User: The target is an HTH marR-type domain-containing protein.

Target sequence: MSVVTARSTPATGGSQPLTPDEDDLVRSLSRLIYALPRAIDADMVREQRLPFIEFLVMKHLSEAPDRRLRMSELASASELSISGMSRIVGRLESEGLVQRVRSEHDARGWNAVLTDAGQARLAEAWPTNLASVRRHFLDHLTGLDLKALAAALQDVAT

Starting minibinder sequence: MSEERREELAREAERKFRELFERLEKAGDSQGALTAAMIYFKWFMNGEEAEDALDLLRENFGV

Computed backbone of the complex, before any changes:
């Protein structure tokens, strides 16, 4: 029950319980990870009929050279499995927003290409996404040093 | 898997995650809440199947 805590010395941090402030931060992060994507997705679906994940996939493609990425690169950039990415790209392709084409360098590889319709769709949805990110996240960070926060958060994932 | 079955699993997953997060927050279980959030993110944002997310919930939380 408390054996690990009772055996811990105050000198090391590895096995010590979280401080109240650390615990609050971890719980807040957990809430953010859970609630923020849901809130943005709800705004995107309501106002644009476009799931947030589909918007993000199109955004990644729009930022790539020639609006094109290998399916494996797109999945990696989005931190998705290949099968998950295939399902999302399949939905986008059925809407004419993305096209899958065989890779010229790998006969079994596929590229995803953002179509002109996809680019137009992304541009149409962009203000909704921006407003949603501001409303649900950025507007709550007034008074914080955003550069310092961004730098710290980047180091967490590495 | 049929689209109807996929939607049923998604609704079940959303409900289970909501109930689990509420329980973990009430208990002050920050590590559990982070684990649940990461499982949710893999499904909601990363395109994993709802069935896999539900399996992980059973494995990690008994739900």

Model: All structures and binding effects here are computational predictions, not experimental measurements.

User: Determine whether binding rises after mutating the binder's Ser30 to Val and Ala37 to Leu.

Model: No, predicted binding falls. On binder helix 2, Ser30 hydrogen-bonds to target Asp23, and Ala37 rests against target Ser30 and Ile33. The variant cannot be placed reliably. Valine lacks the hydroxyl and leucine may be too bulky, so either could be responsible. The starting design remains the baseline.

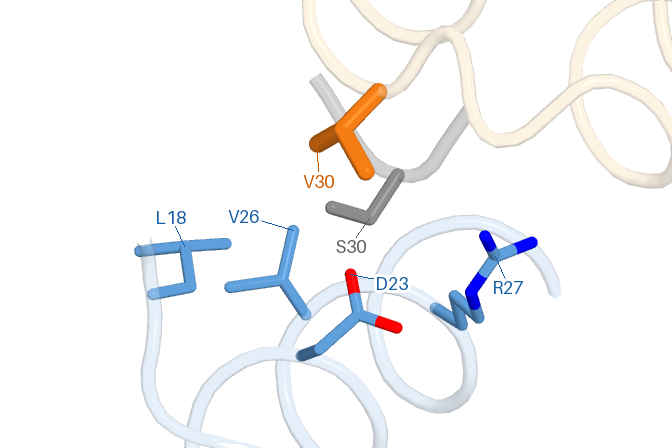
Binder Ser30 to Val, with the old side chain gray, the new one orange, and target Leu18, Asp23, Val26 and Arg27 blue. In every panel, a dashed line is a polar contact in that particular model; a bond that most other predictions lack is treated as absent in the text.

User: Verdict on Phe44 to Leu with Gly47 to Lys?

Model: Predicted to be detrimental. Binder Phe44 lies against target Pro37, Arg38 and Asp41, while the backbone of loop residue Gly47 hydrogen-bonds to target Arg87. No dependable complex emerges, perhaps because leucine covers less surface or lysine strains the loop.

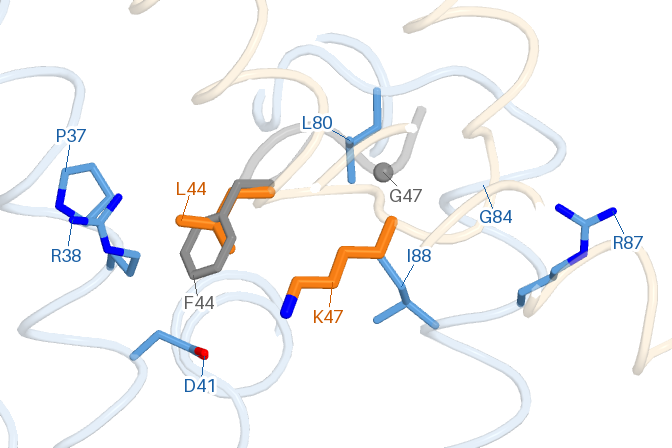
Phe44 to Leu and Gly47 to Lys, with target residues including Pro37, Arg38, Asp41 and Arg87.

User: Briefly describe the binding consequence of Ser30 to Asp with Glu48 to Ser.

Model: A predicted decline. Binder Glu48, in the loop, only grazes target Ser81 and Arg87. The new arrangement is uncertain, but an aspartate at binder position 30 could repel target Asp23, the serine's former partner.

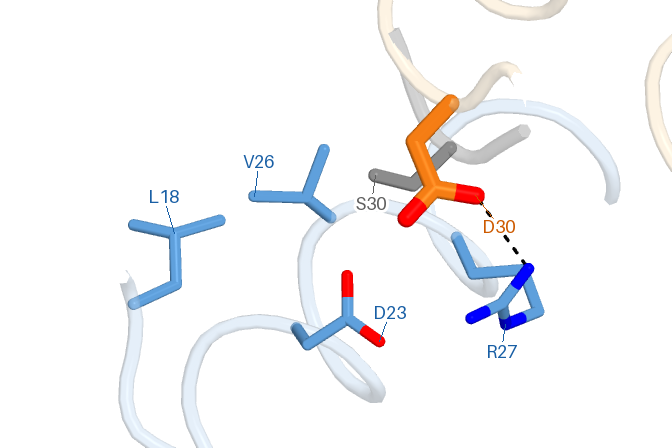
Binder Ser30 to Asp, with target Leu18, Asp23, Val26 and Arg27.

User: Does binding rise after Gln31 to Ala and Phe44 to Met?

Model: No, it is predicted to fall. Binder Gln31 has no consistent target contact, so losing the Phe44 ring beside target Pro37 and Arg38 seems the likelier cause, though there is no reliable structure to check this against.

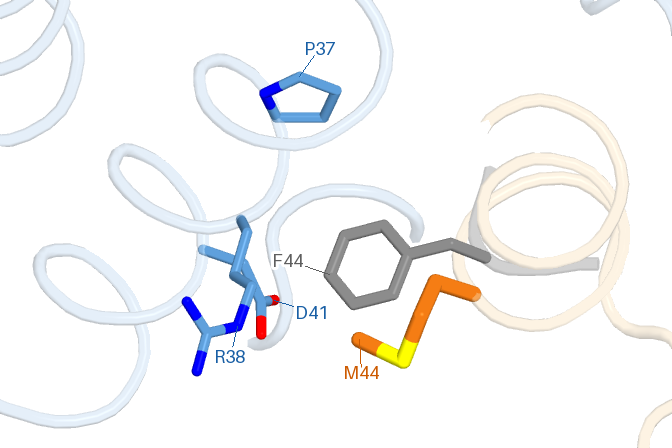
Phe44 to Met, with target Pro37, Arg38 and Asp41.

User: Verdict on Phe44 to Tyr with Glu49 to Asn?

Model: Detrimental, by prediction. Tyrosine keeps the ring but adds a hydroxyl that may not fit, while asparagine removes the charge behind the binder loop's salt bridge to target Arg87. The variant's placement is unclear, and the two effects cannot be separated.

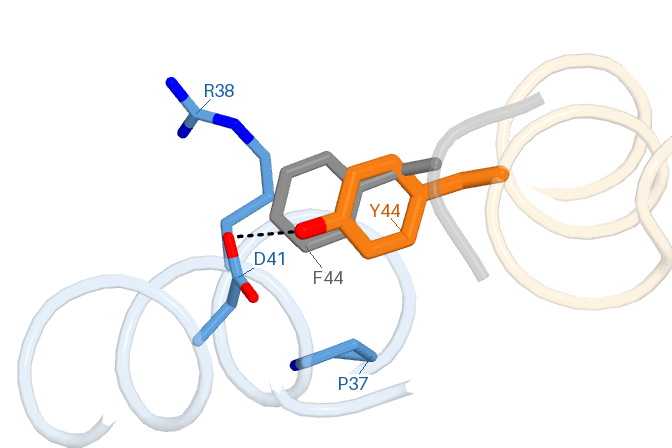
Phe44 to Tyr, with target Pro37, Arg38 and Asp41.

User: Sum up the binding consequence of Ser30 to Asp with Ala33 to Glu.

Model: A computed decline. Binder Ala33 only brushes target Ser30, and where a glutamate would sit is unresolved. Aspartate again replaces the binder's serine near target Asp23, which fits charge repulsion without proving it.

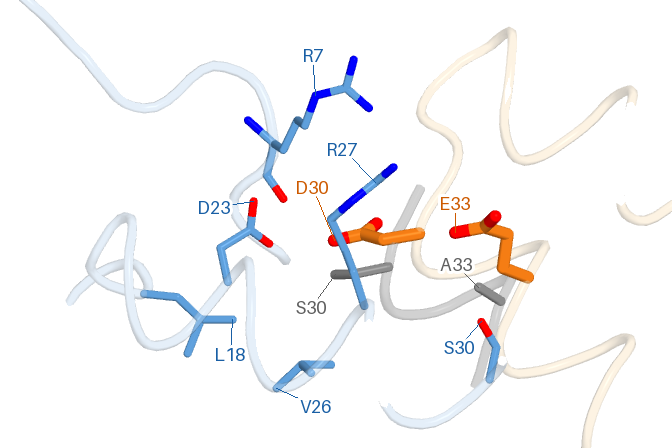
Binder Ser30 to Asp and Ala33 to Glu, with target residues including Asp23, Arg27 and Ser30.

User: Determine whether binding rises after Arg6 to Val and Ala33 to Ser.

Model: No, predicted binding stays about flat. Valine removes a positive charge on binder helix 1 near target Arg87 but makes no lasting contact. Serine, like alanine, hardly reaches target Ser30. Neither mutation is kept.

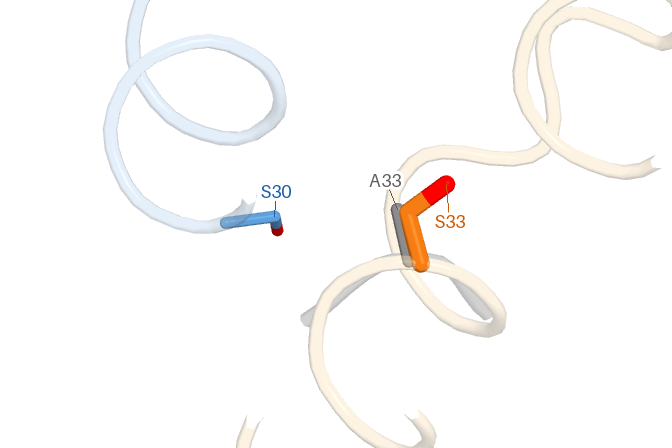
Ala33 to Ser, with target Ser30.

User: Verdict on Glu25 to Arg with Tyr40 to Ala?

Model: Expected to be detrimental. Binder Glu25 forms a salt bridge with target Arg31, while binder Tyr40 lies against target Tyr34 and Arg38 and hydrogen-bonds to the latter. Reversing the charge or removing the ring could each explain why the variant finds no convincing fit.

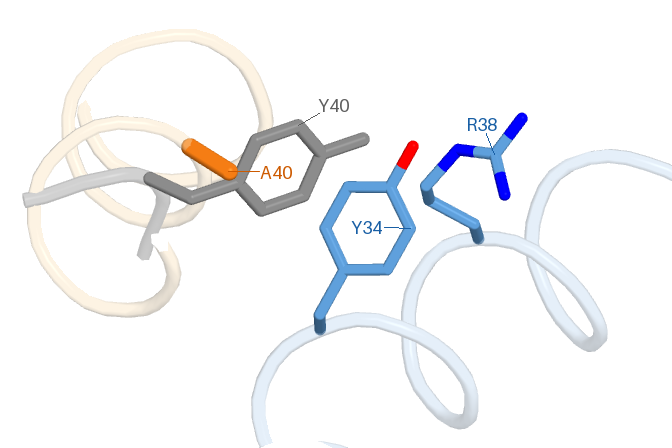
Tyr40 to Ala, with target Tyr34 and Arg38.

User: Briefly, what is the binding consequence of Phe41 to Tyr?

Model: Essentially none is predicted. Either ring on binder helix 2 sits against target Ile33 and Pro37, so the hydroxyl seems tolerated without adding anything. The baseline is still the starting design.

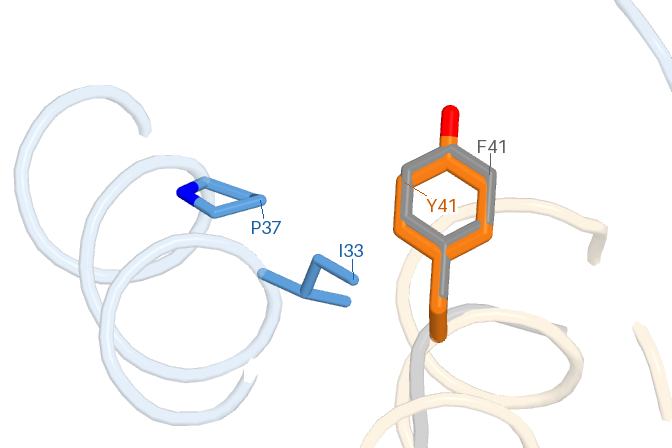
Phe41 to Tyr, with target Ile33 and Pro37.

User: Does binding rise after Phe21 to Met and Asn46 to Gln?

Model: Yes, predicted binding rises, and both mutations enter the baseline. Binder Met21 keeps the contact with target Tyr34. At the end of helix 2, Asn46 leans on target Leu80, whereas Gln46 hydrogen-bonds to the backbone of target Glu79 and pairs its own backbone with that of target Ser81. These bonds plausibly help, although Met21 may contribute too.

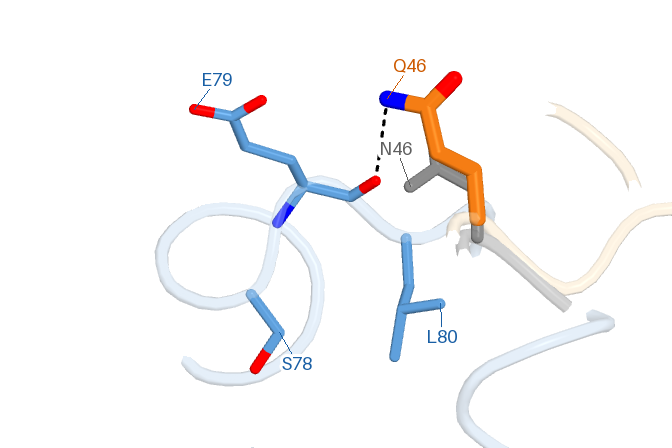
Asn46 to Gln, with target Ser78, Glu79 and Leu80.

User: Verdict on Gly32 to Arg with Leu34 to Val?

Model: Strongly detrimental in the prediction. Binder Leu34 nestles against target Val26 and Ser30, while Gly32 has no regular partner. The variant has no trustworthy placement. Valine may be too short, and arginine adds bulk and positive charge to a helix facing an arginine-rich surface.

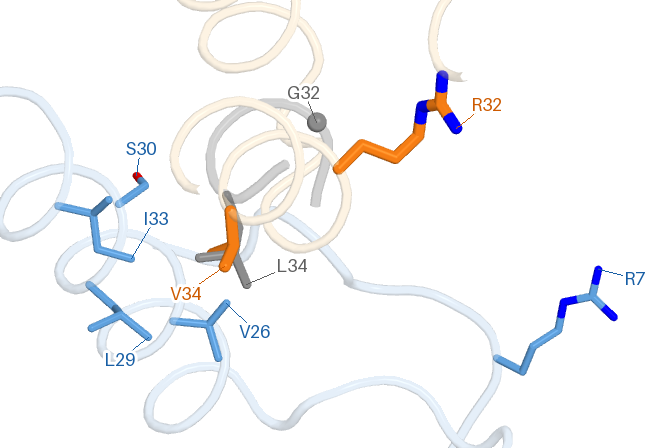
Leu34 to Val and Gly32 to Arg, with target residues including Val26, Leu29, Ser30 and Ile33.

User: Sum up the binding consequence of Ala37 to Tyr with Gln46 to Val.

Model: A large predicted decline. Tyrosine probably overfills the space binder Ala37 occupies against target Ser30 and Ile33, and valine's side chain cannot hydrogen-bond to target Glu79. With the resulting complex uncertain, both explanations remain inferences.

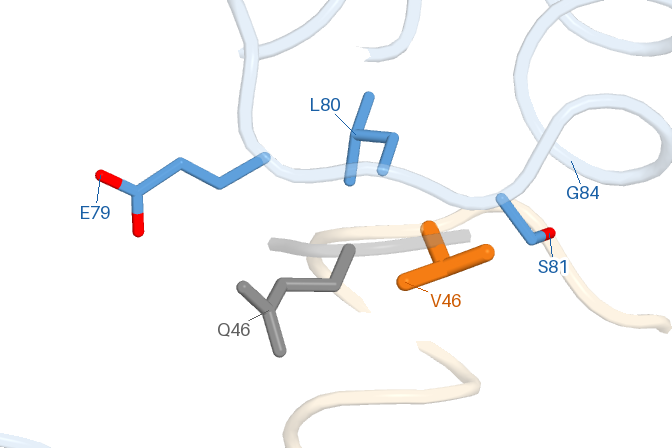
Gln46 to Val, with target Glu79, Leu80, Ser81 and Gly84.

User: Determine whether binding rises after Leu34 to Thr.

Model: No, modelled binding falls. Threonine hydrogen-bonds to target Ser30 but loses leucine's packing against target Val26 and Ser30. Binder Arg18 also ends up near the like-charged target Arg38. A polar bond apparently does not make up for the lost hydrophobic contact, and the baseline keeps Leu34.

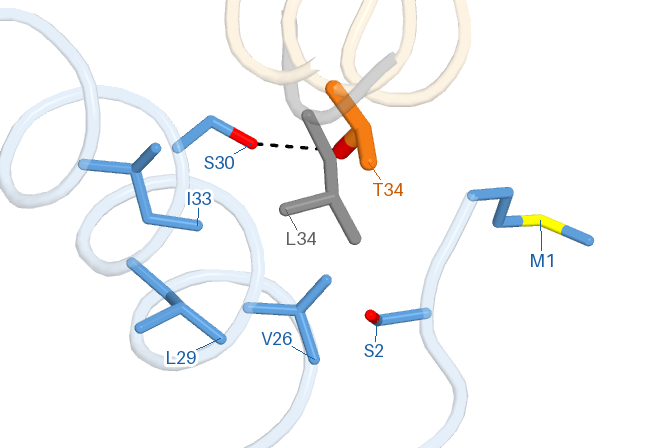
Leu34 to Thr, with target residues including Val26, Leu29, Ser30 and Ile33.

User: Verdict on Ala33 to Met?

Model: Predicted to be beneficial, so it joins the baseline. Where binder Ala33 only skims target Ser30, methionine reaches target Arg27. Its long, flexible side chain likely suits the nonpolar stretch of that arginine.

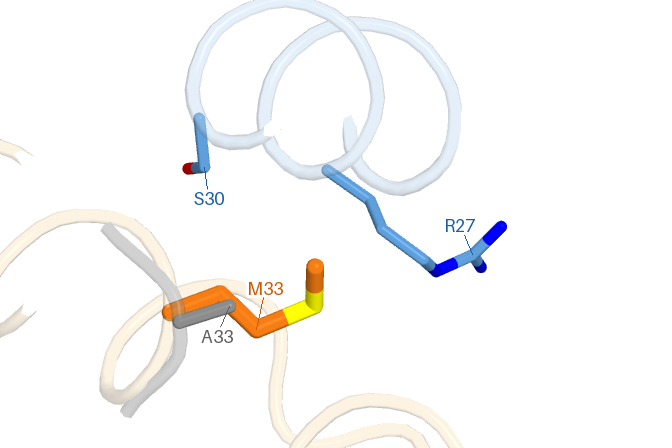
Ala33 to Met, with target Arg27 and Ser30.

User: Briefly describe the binding consequence of Phe17 to Met.

Model: Practically none, as computed. On binder helix 1, methionine engages target Tyr34 more fully than phenylalanine does, and binder Gln46 gains contact with target Glu79. These contacts do not explain the flat result, and the baseline is unchanged.

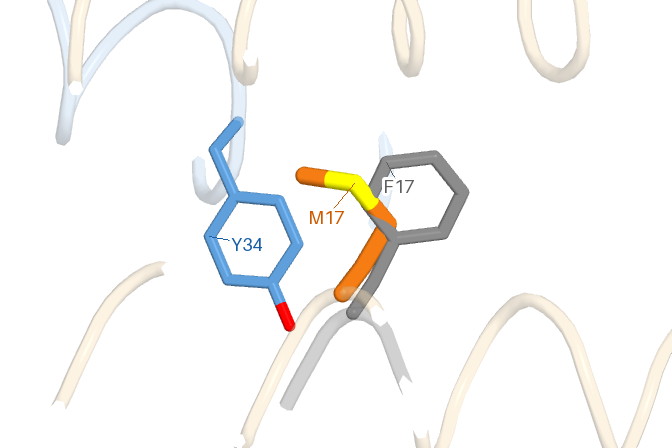
Phe17 to Met, with target Tyr34.

User: Does binding rise after Glu25 to Asp?

Model: No, it is predicted to stay about level. Aspartate keeps the salt bridge to target Arg31 and adds a salt bridge and a backbone hydrogen bond to target Arg27. Either acid appears to serve here, and the baseline retains Glu25.

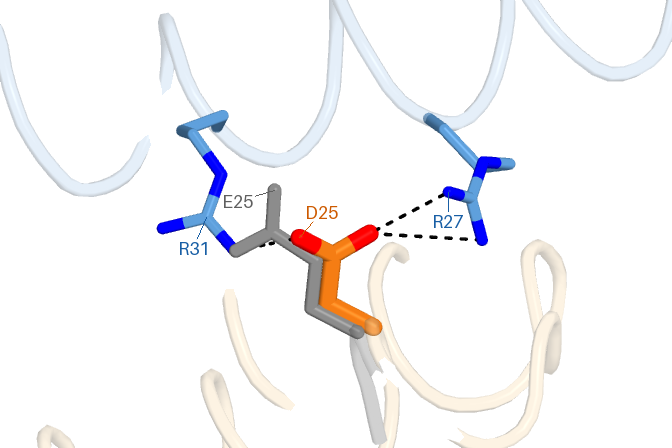
Glu25 to Asp, with target Arg27 and Arg31.

User: Verdict on Arg18 to Ala with Arg58 to Glu?

Model: Beneficial, by prediction, and both are carried forward. Binder position 18 keeps its backbone hydrogen bond to target Tyr34, and position 58, on helix 3, has no stable target contact before or after. The contacts give no explanation, but a less positive binder may suit this arginine-rich site.

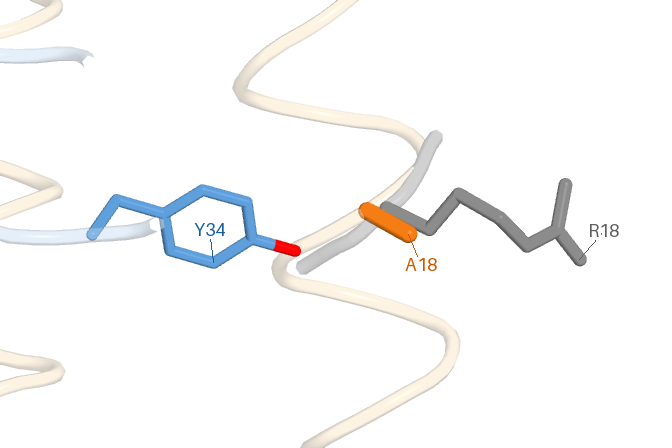
Arg18 to Ala, with target Tyr34.

User: Sum up the binding consequence of Ala13 to Leu with Phe17 to Met.

Model: A predicted improvement, and both are kept. Binder Met17 settles against target Tyr34 and Met21 gains contact with target Ser30, while Ala18 loses its backbone hydrogen bond. Neither residue at binder position 13 holds a target contact. Since Met17 alone is neutral on an earlier baseline, Leu13 may help by stabilizing helix 1, but its effect is not isolated.

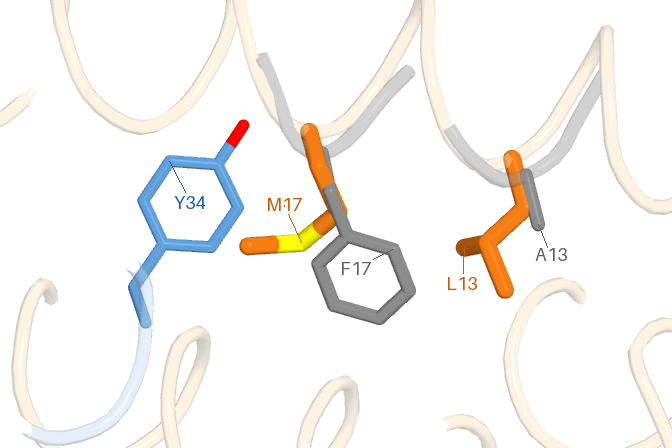
Phe17 to Met and Ala13 to Leu, with target Tyr34.

User: Which design is best overall?

Model: The best design is: MSEERREELARELERKMAELMERLEKAGDSQGMLTAAMIYFKWFMQGEEAEDALDLLEENFGV

It carries Ala13 to Leu, Phe17 to Met, Arg18 to Ala, Phe21 to Met, Ala33 to Met, Asn46 to Gln and Arg58 to Glu. Its predicted binding is far better than the starting design's, and its interface is modelled with confidence.

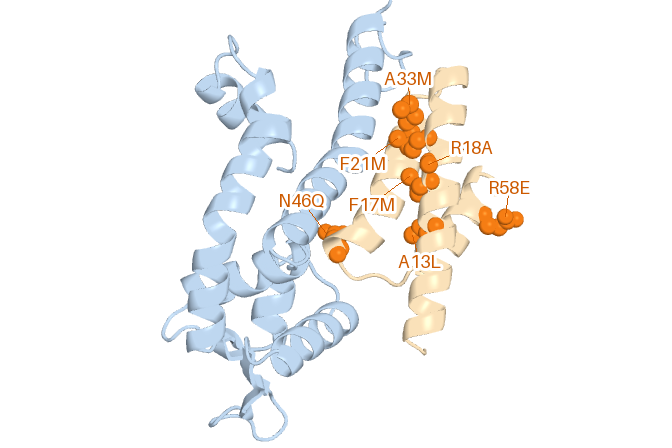
The whole final complex, with the target pale blue, the binder pale orange and side chains that differ from the start as orange spheres.

User: What does this target want from a binder?

Model: The predictions favor a largely hydrophobic helix 2 laid along the target helix from Val26 to Asp41. On the binder, that means methionine at 33, leucine at 34 and, judging from paired mutations, serine at 30, a small residue at 37 and aromatic rings at 40 and 44. Position 41 accepts Phe or Tyr.

Around that core, they favor binder methionines at 17 and 21 against target Tyr34, glutamine at 46 for the backbone of the target's Glu79 loop, and acids at 25 and 49 facing target Arg31 and Arg87. Less positive charge overall may also help.

The predictions disfavor shorter, branched replacements for binder Leu34. Less certainly, because these mutations come in pairs, they also argue against an acid at 30, bulk at 37, arginine at 32 and replacing Phe44 or Gly47.